Designing a nanobody against ubiquitin-conjugating enzyme E2 C

The surface this nanobody covers on ubiquitin-conjugating enzyme E2 C spans a helix and the neighboring strands and loops, mixing hydrophobic side chains with charged ones. Every structure and binding outcome here is a computed prediction, not a measurement.

The target sequence: MASPNRNPAATSVAVASKGAEPSGGAARGPVGKRLQQELVTLMMSGDKGISAFPESGNLFKWVGTTHGAAGTVYEDLRYKLSLEFPSGYPYNAPTVKFLTPCYHPNVDTQGNICLDILKDKWTAVYDVRTILLSIQSLLGEPNVDSPLNTHAAELWKNPTAFKKYLQETYSKQVSSQEP

The starting nanobody: QVQLVESGGGLVQAGGSLRLSCAASGRSFRVFLMGWYRQAPGKQRELVAAIISSGLIRYGDFVKGRFTISRGNAKNTVYLQMNSLSVEDTAVYYCAALVEEDDDDDDDDDDVYLYWGQGTQVTVSS

Here is the predicted structure of the unmutated complex.
Amino acid sequence: MASPNRNPAATSVAVASKGAEPSGGAARGPVGKRLQQELVTLMMSGDKGISAFPESGNLFKWVGTTHGAAGTVYEDLRYKLSLEFPSGYPYNAPTVKFLTPCYHPNVDTQGNICLDILKDKWTAVYDVRTILLSIQSLLGEPNVDSPLNTHAAELWKNPTAFKKYLQETYSKQVSSQEP
Amino acid sequence: QVQLVESGGGLVQAGGSLRLSCAASGRSFRVFLMGWYRQAPGKQRELVAAIISSGLIRYGDFVKGRFTISRGNAKNTVYLQMNSLSVEDTAVYYCAALVEEDDDDDDDDDDVYLYWGQGTQVTVSS
Repeated sequence: MASPNRNPAATSVAVASKGAEPSGGAARGPVGKRLQQELVTLMMSGDKGISAFPESGNLFKWVGTTHGAAGTVYEDLRYKLSLEFPSGYPYNAPTVKFLTPCYHPNVDTQGNICLDILKDKWTAVYDVRTILLSIQSLLGEPNVDSPLNTHAAELWKNPTAFKKYLQETYSKQVSSQEP
Repeated sequence: QVQLVESGGGLVQAGGSLRLSCAASGRSFRVFLMGWYRQAPGKQRELVAAIISSGLIRYGDFVKGRFTISRGNAKNTVYLQMNSLSVEDTAVYYCAALVEEDDDDDDDDDDVYLYWGQGTQVTVSS
């Protein structure tokens, strides 16, 4: 007997039984529709190197992926991100953090990202696709004038050295990532 | 209210194939995403394959071309063809659907629901 469940986005308290159980809709109203539309838009866009999905079934918590763009020192590197949507979304920005350790002038050791559209320049017309594209762009074009990681900002001045250090640390940090 | 009906799981030897099916039924709904997730004991549920209303398809990274999701001729029916199965594919496979149900008359957008099937066990023996 499998009682799988689950924690789908629905808010039902009593696990309904067989097959699909309508649960009353944790994503009711405009925020649920907005997130549904964003998921479709992201899947339809075909943007290479970005994706996101509510991988645990919680519509308010997605896992995103971004790849470094070709021609940047991050080329071929893959990063996972968490996106957590507040109750006031889209009028409030989601919380976005790297889950994969990311060596970058604007990312700290806890995965926090310094990017203006996630803070004071957030506007409700932005969406997950815009966020992921902006982070992908940030990887290749950091803001070195106000870094979260001063070592990375300084090393950025020498792209060959930066790339070498990045690849060495990525291999170690990603392959040795443990709880 | 929507109900997902799954079938096709079972026991199969490594290297073998299985075909899962899922159909969504109910009143006053539109499916815009259907697919499968799987969960092995002690692990988180993970995406296997999904198809959205436009026909675009997303596979989990571990699929690596071995599985194919497709729509059936019957409305709101999807199939998952699983080939080259290995013991690592052993899990409960859940059909999932994101659906829009008709508006209440409170002039909001349609409510969006994520429905799950009951799950079907796939066991791959070596």

Numbering runs sequentially along each chain, not by an antibody scheme. All substitutions are in the binder, and each mutant is made from, and compared with, the best design so far.

Should Leu33→Val + Arg58→Leu count as a gain in binding? No, a large loss is predicted. Beforehand, Leu33 in CDR1 rests on the target's Phe53, and framework Arg58 grazes that ring and its neighbors. The mutant cannot be placed reliably, so contacts cannot explain the loss.

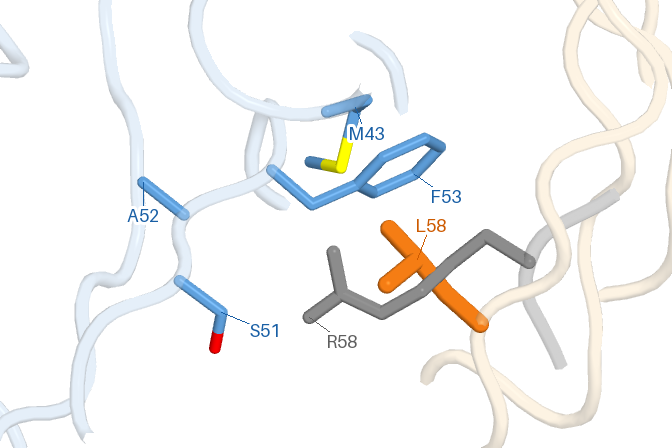
Arg58→Leu, with the old side chain gray, the new one orange, and target Met43, Ser51, Ala52 and Phe53 blue. Dashes in these pictures mark polar contacts in a single prediction; the discussion ignores those that don't recur across predictions.

Would you expect Phe32→Asn to keep, gain or lose binding? It is predicted to keep it. This CDR1 ring lies against Gln36 and Val40 on the target's helix. Asparagine gives up Val40 but hydrogen-bonds to Gln36, perhaps an even trade.

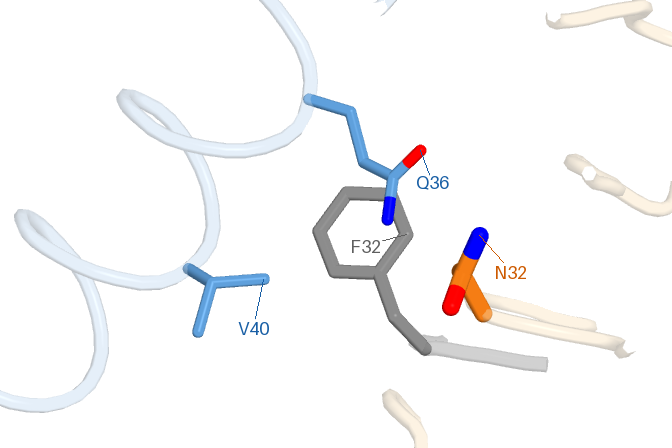
Phe32→Asn beside target Gln36 and Val40.

With Arg58→Phe + Leu98→Ile, is modelled binding tightened or loosened? Seemingly neither. Phenylalanine settles against the target's Met43 and Phe53, which arginine only brushes, while position 98 in CDR3 stays in marginal contact. Added hydrophobic contact does not guarantee a gain.

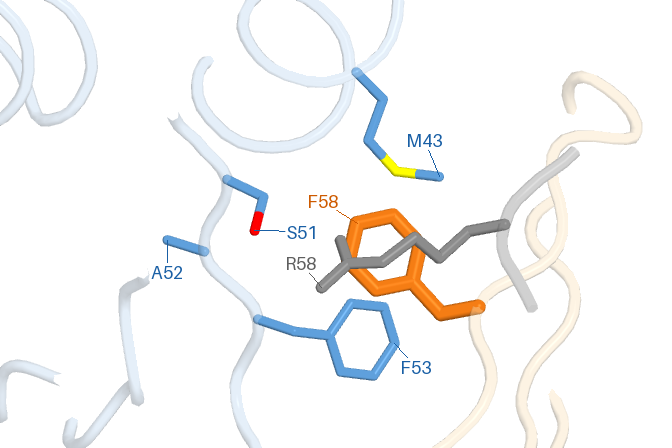
Arg58→Phe beside target Met43 and Phe53.

What is the predicted effect of Phe32→Trp on binding? Neutral. The larger ring keeps the target's Gln36 but loses Val40, and the binder's Glu100 loses its hydrogen bond to Gln36, suggesting that neither lost contact is essential.

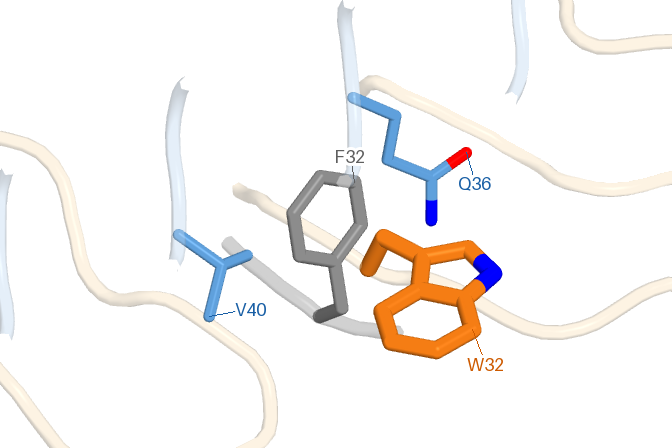
Phe32→Trp beside target Gln36 and Val40.

Will the target be bound less tightly after Arg58→Thr + Asp109→Tyr? Yes, by prediction. Arg58 touches the target only lightly, and Asp109 in CDR3 has no lasting contact. The mutant finds no dependable placement, leaving the cause unresolved.

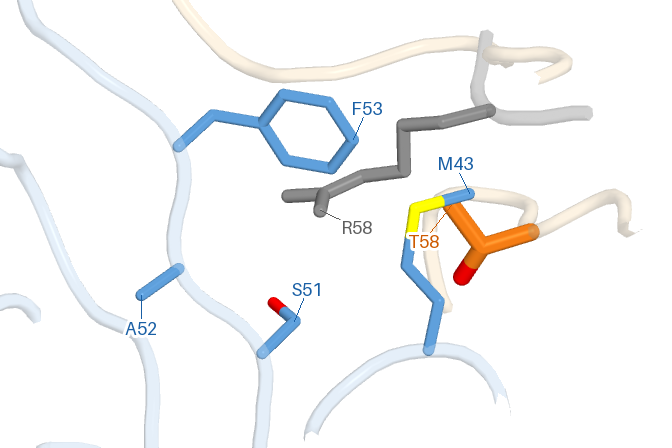
Arg58→Thr with target Met43 and Phe53.

Does Leu56→Val + Val112→Leu help, hurt or make no difference? It makes essentially no predicted difference. Position 56 in CDR2 moves from the target's Met44 to Met43. In CDR3, Leu112 keeps the target's Gly32 and Gln36 and adds a backbone hydrogen bond with Ala27. Possibly offsetting this, binder Phe32 leaves target Val40, and binder Glu100 loses its bond to Gln36.

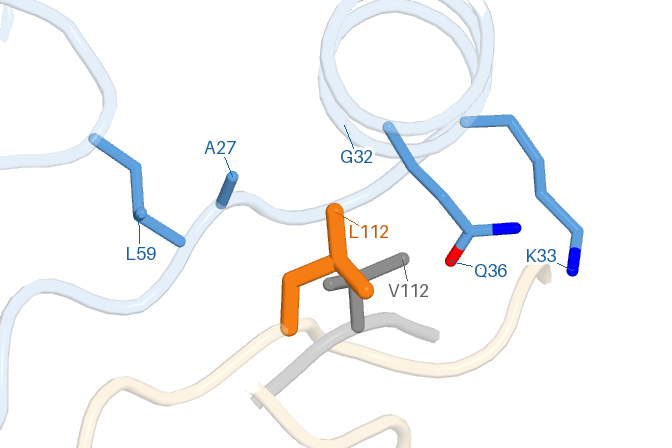
Val112→Leu among target Ala27, Gly32 and Gln36.

Is Leu33→Phe + Leu98→Tyr a gain-of-binding mutant? No, computed binding is about the same. Phe33 still meets the target's Phe53. Where Leu98 only skims the target's Leu39, tyrosine lies against Leu59 and hydrogen-bonds to the backbone of Gly57 and Leu59. Meanwhile, binder Val112 loses target Gly32.

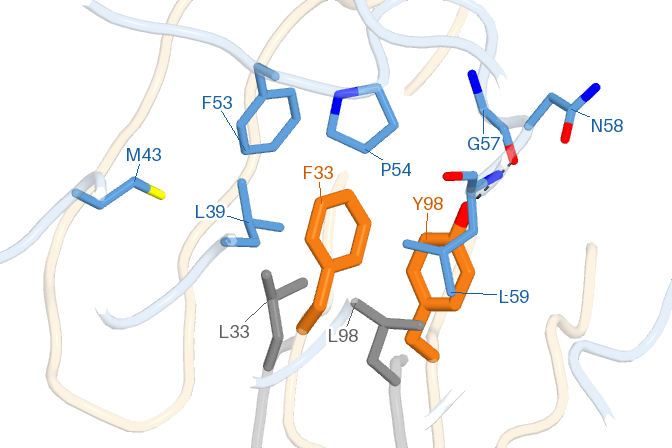
Leu33→Phe + Leu98→Tyr with target Leu39, Phe53, Gly57 and Leu59.

Is Phe32→His likely to keep, gain or lose binding? Keep it, the prediction says. Like asparagine, histidine trades the target's Val40 for a hydrogen bond to Gln36, although the binder's Glu100 loses its own bond there.

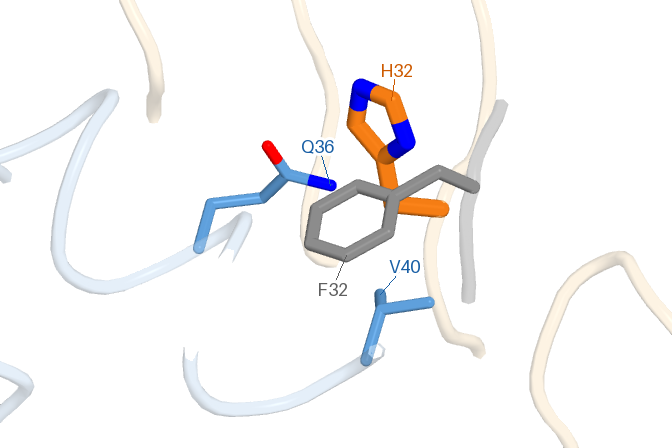
Phe32→His beside target Gln36 and Val40.

Does Phe32→Tyr + Asp110→Lys tighten or loosen predicted binding? Neither, by the look of it. Tyrosine holds the target's Val40 and releases Gln36, whose bond to binder Glu100 also goes. Position 110 in CDR3 only grazes the target's Lys33 with either charge, which may be why the reversal is tolerated.

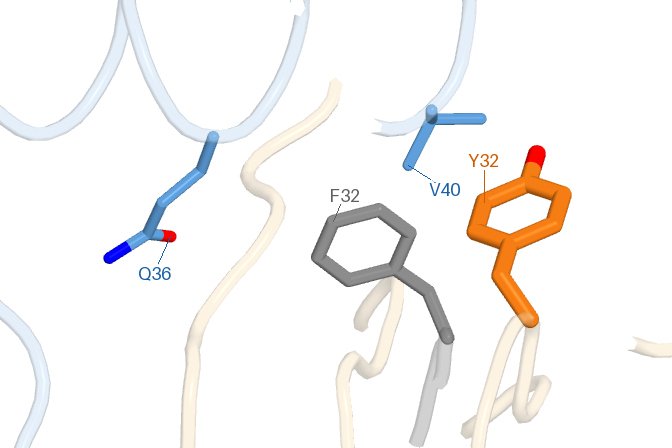
Phe32→Tyr beside target Gln36 and Val40.

What does Leu33→Gly do to computed binding? Little. Removing the side chain ends its contact with the target's Phe53, and binder Glu100 loses its salt bridge to target Lys33. The contacts do not explain why these losses are tolerated.

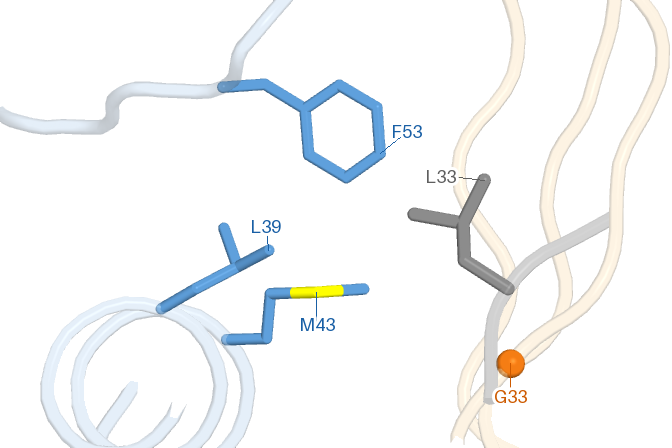
Leu33→Gly with target Leu39, Met43 and Phe53.

Is the target held less tightly after Tyr113→Leu? No, it is predicted to be held far more tightly. Tyrosine at this CDR3 position has no stable partner, whereas leucine nestles against the target's Pro22 and Ala26 as the binder shifts. A compact hydrophobic side chain plausibly suits these small nonpolar residues, helping the loop settle there. This mutant becomes the best design so far.

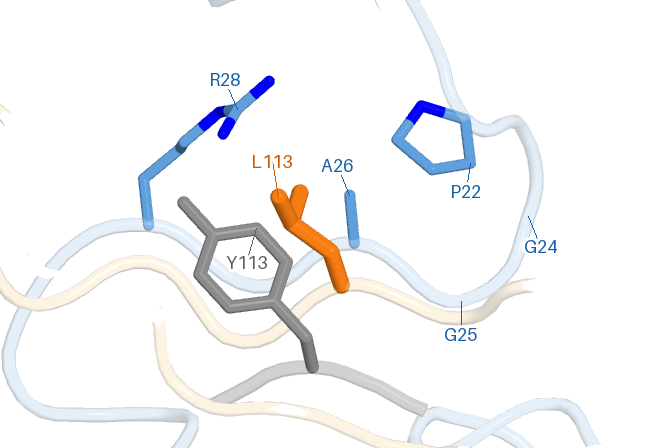
Tyr113→Leu with target Pro22, Gly25 and Ala26.

How would you rate Arg58→Tyr + Asp108→Phe: helpful, harmful or neutral? Harmful to predicted binding. In the best design so far, Arg58 now leans on the target's Phe53 and forms a salt bridge with Glu55. Tyrosine keeps Phe53 but offers Glu55 only a hydrogen bond. In CDR3, position 108 loses its faint contact with the target's Gly29 and Pro30. Losing the charge pair may matter, but neither substitution is tested alone.

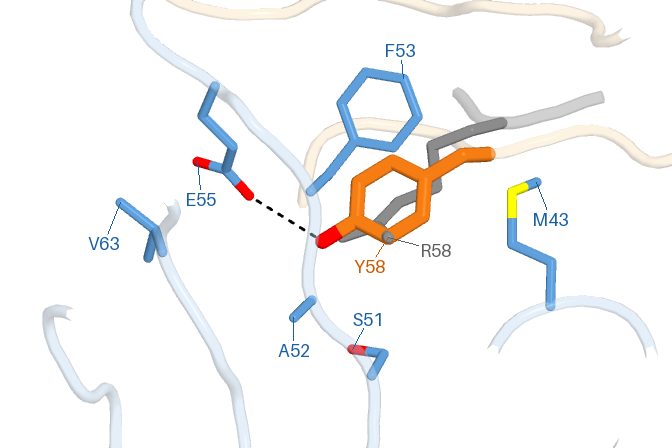
Arg58→Tyr beside target Phe53 and Glu55.

Should we call Leu98→Gln + Leu113→Thr a gain in binding? No, the prediction is neutral. Glutamine exchanges packing against the target's Leu59 for a hydrogen bond to the backbone of Gly57, while threonine stays just within reach of Pro22 and Ala26. Other contacts also slip, so the even result is hard to explain.

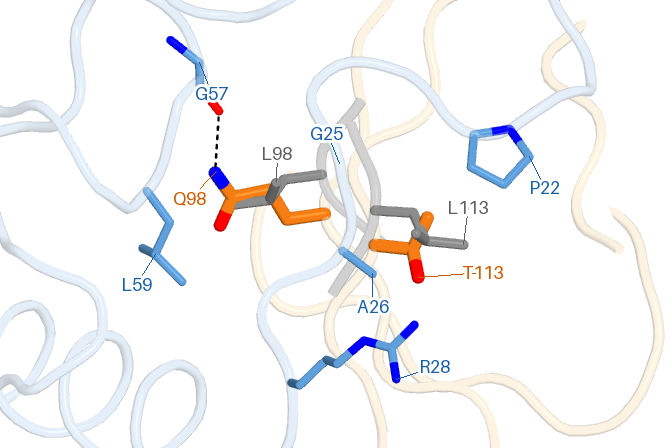
Leu98→Gln + Leu113→Thr with target Pro22, Ala26, Gly57 and Leu59.

Do you expect Ile52→Leu + Leu113→Tyr to keep, gain or lose binding? It is predicted to lose binding. Position 52 in CDR2 meets the target's Val40 either way. The restored tyrosine leaves the target's Pro22 and Ala26 for Ala14, and the binder's framework Asp61 loses its salt bridge to target Lys80. The reversion is the likelier cause, given the earlier result for position 113 alone.

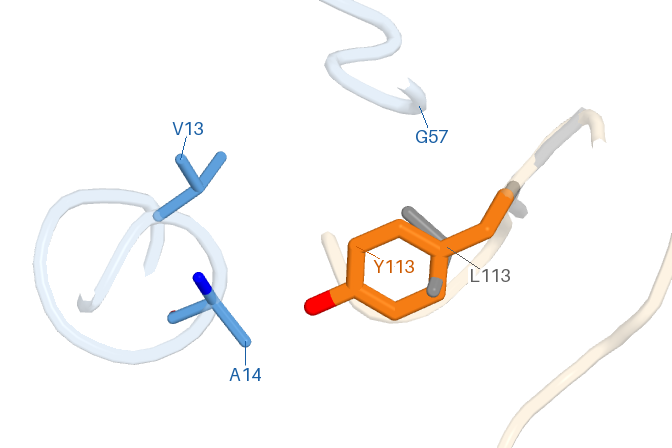
Leu113→Tyr near target Val13 and Ala14, with the old binder laid onto the new pose.

With Leu98→Tyr + Asp111→Glu, is binding expected to tighten or loosen? Apparently neither. Tyrosine retains the target's Leu59 and adds a hydrogen bond to the backbone of Gly57. In CDR3, glutamate loses the salt bridge that Asp111 makes with the target's Arg28, despite carrying the same charge. The effects may cancel.

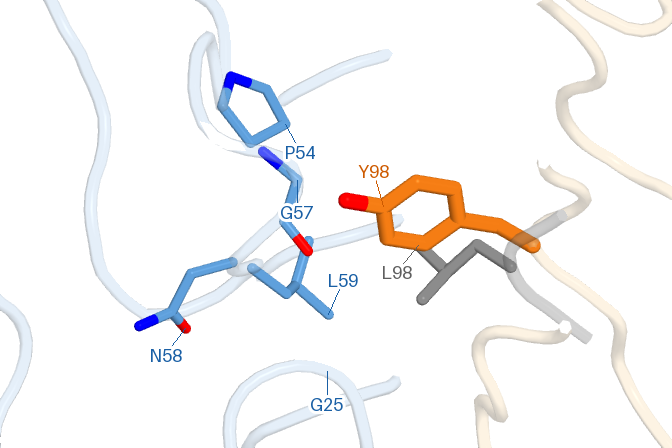
Leu98→Tyr beside target Gly57 and Leu59.

What is the modelled effect of Arg58→Lys + Leu114→Phe on binding? Positive. Lysine stays on the target's Phe53 but drops the salt bridge to Glu55. In CDR3, Leu114 touches the target's Gly25 and Gly57, whereas phenylalanine spreads across Pro54, Gly57, Asn58 and Leu59. A flat ring may cover this loop better, though its contribution is not isolated. Both substitutions join Leu113 in the best design so far.

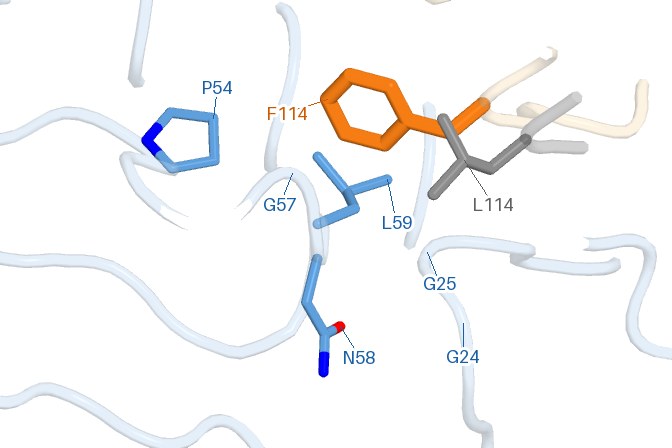
Leu114→Phe with target Pro54, Gly57, Asn58 and Leu59.

Will binding be weaker after Ile52→Phe + Leu113→Tyr? No, it is predicted to be about equally tight, and the pair is not kept. Phe52 gives up the target's Val40, retains Met43, and reaches Leu39 and Phe53. This time tyrosine preserves leucine's contact with the target's Ala26, suggesting that where residue 113 lands matters as well as what it is.

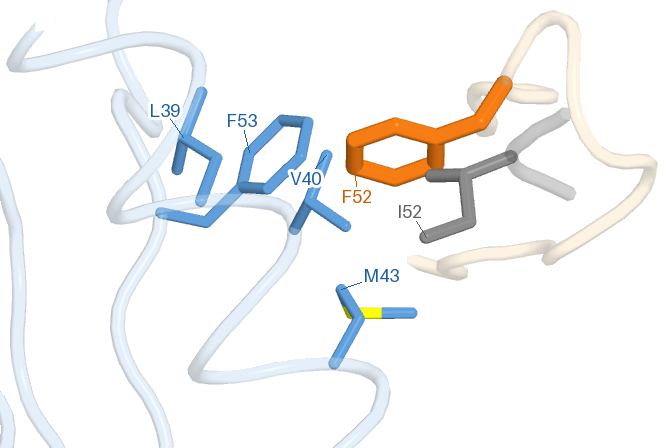
Ile52→Phe among target Leu39, Val40, Met43 and Phe53.

The best design overall carries Arg58→Lys + Tyr113→Leu + Leu114→Phe. It is predicted to bind far better than the starting nanobody, with a confidently modelled interface.

Its sequence: QVQLVESGGGLVQAGGSLRLSCAASGRSFRVFLMGWYRQAPGKQRELVAAIISSGLIKYGDFVKGRFTISRGNAKNTVYLQMNSLSVEDTAVYYCAALVEEDDDDDDDDDDVLFYWGQGTQVTVSS

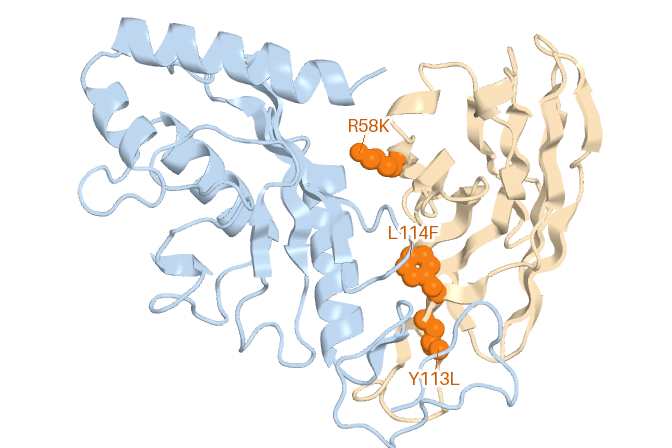
The final complex, with the target pale blue, the binder pale orange, and side chains that differ from the start as orange spheres.

So what does this target want from a binder? The predictions favor a hydrophobic stretch of CDR3, with leucine at 113 against the target's Ala26 and, alongside lysine at 58, phenylalanine at 114 across the target's loop from Pro54 to Leu59. The binder's Val112 adds backbone pairing with target Ala27. Hydrophobic binder residues Ile52 and Leu56 cover the target's helix around Met43, while binder Leu33, Leu47, Ala50 and Lys58 surround target Phe53. Acidic side chains meet the target's basic ones: binder Asp61 pairs with Arg78 and Lys80, and binder Glu100 with Lys33.

Binder positions 32, 33 and 98 accept varied side chains, and new hydrogen bonds from 32 or 98 bring no predicted gain. The predictions argue against letting residue 113 stray from the target's Ala26. They also suggest caution with leucine, threonine or tyrosine at binder position 58, although each fares worse in the company of another substitution that could be responsible.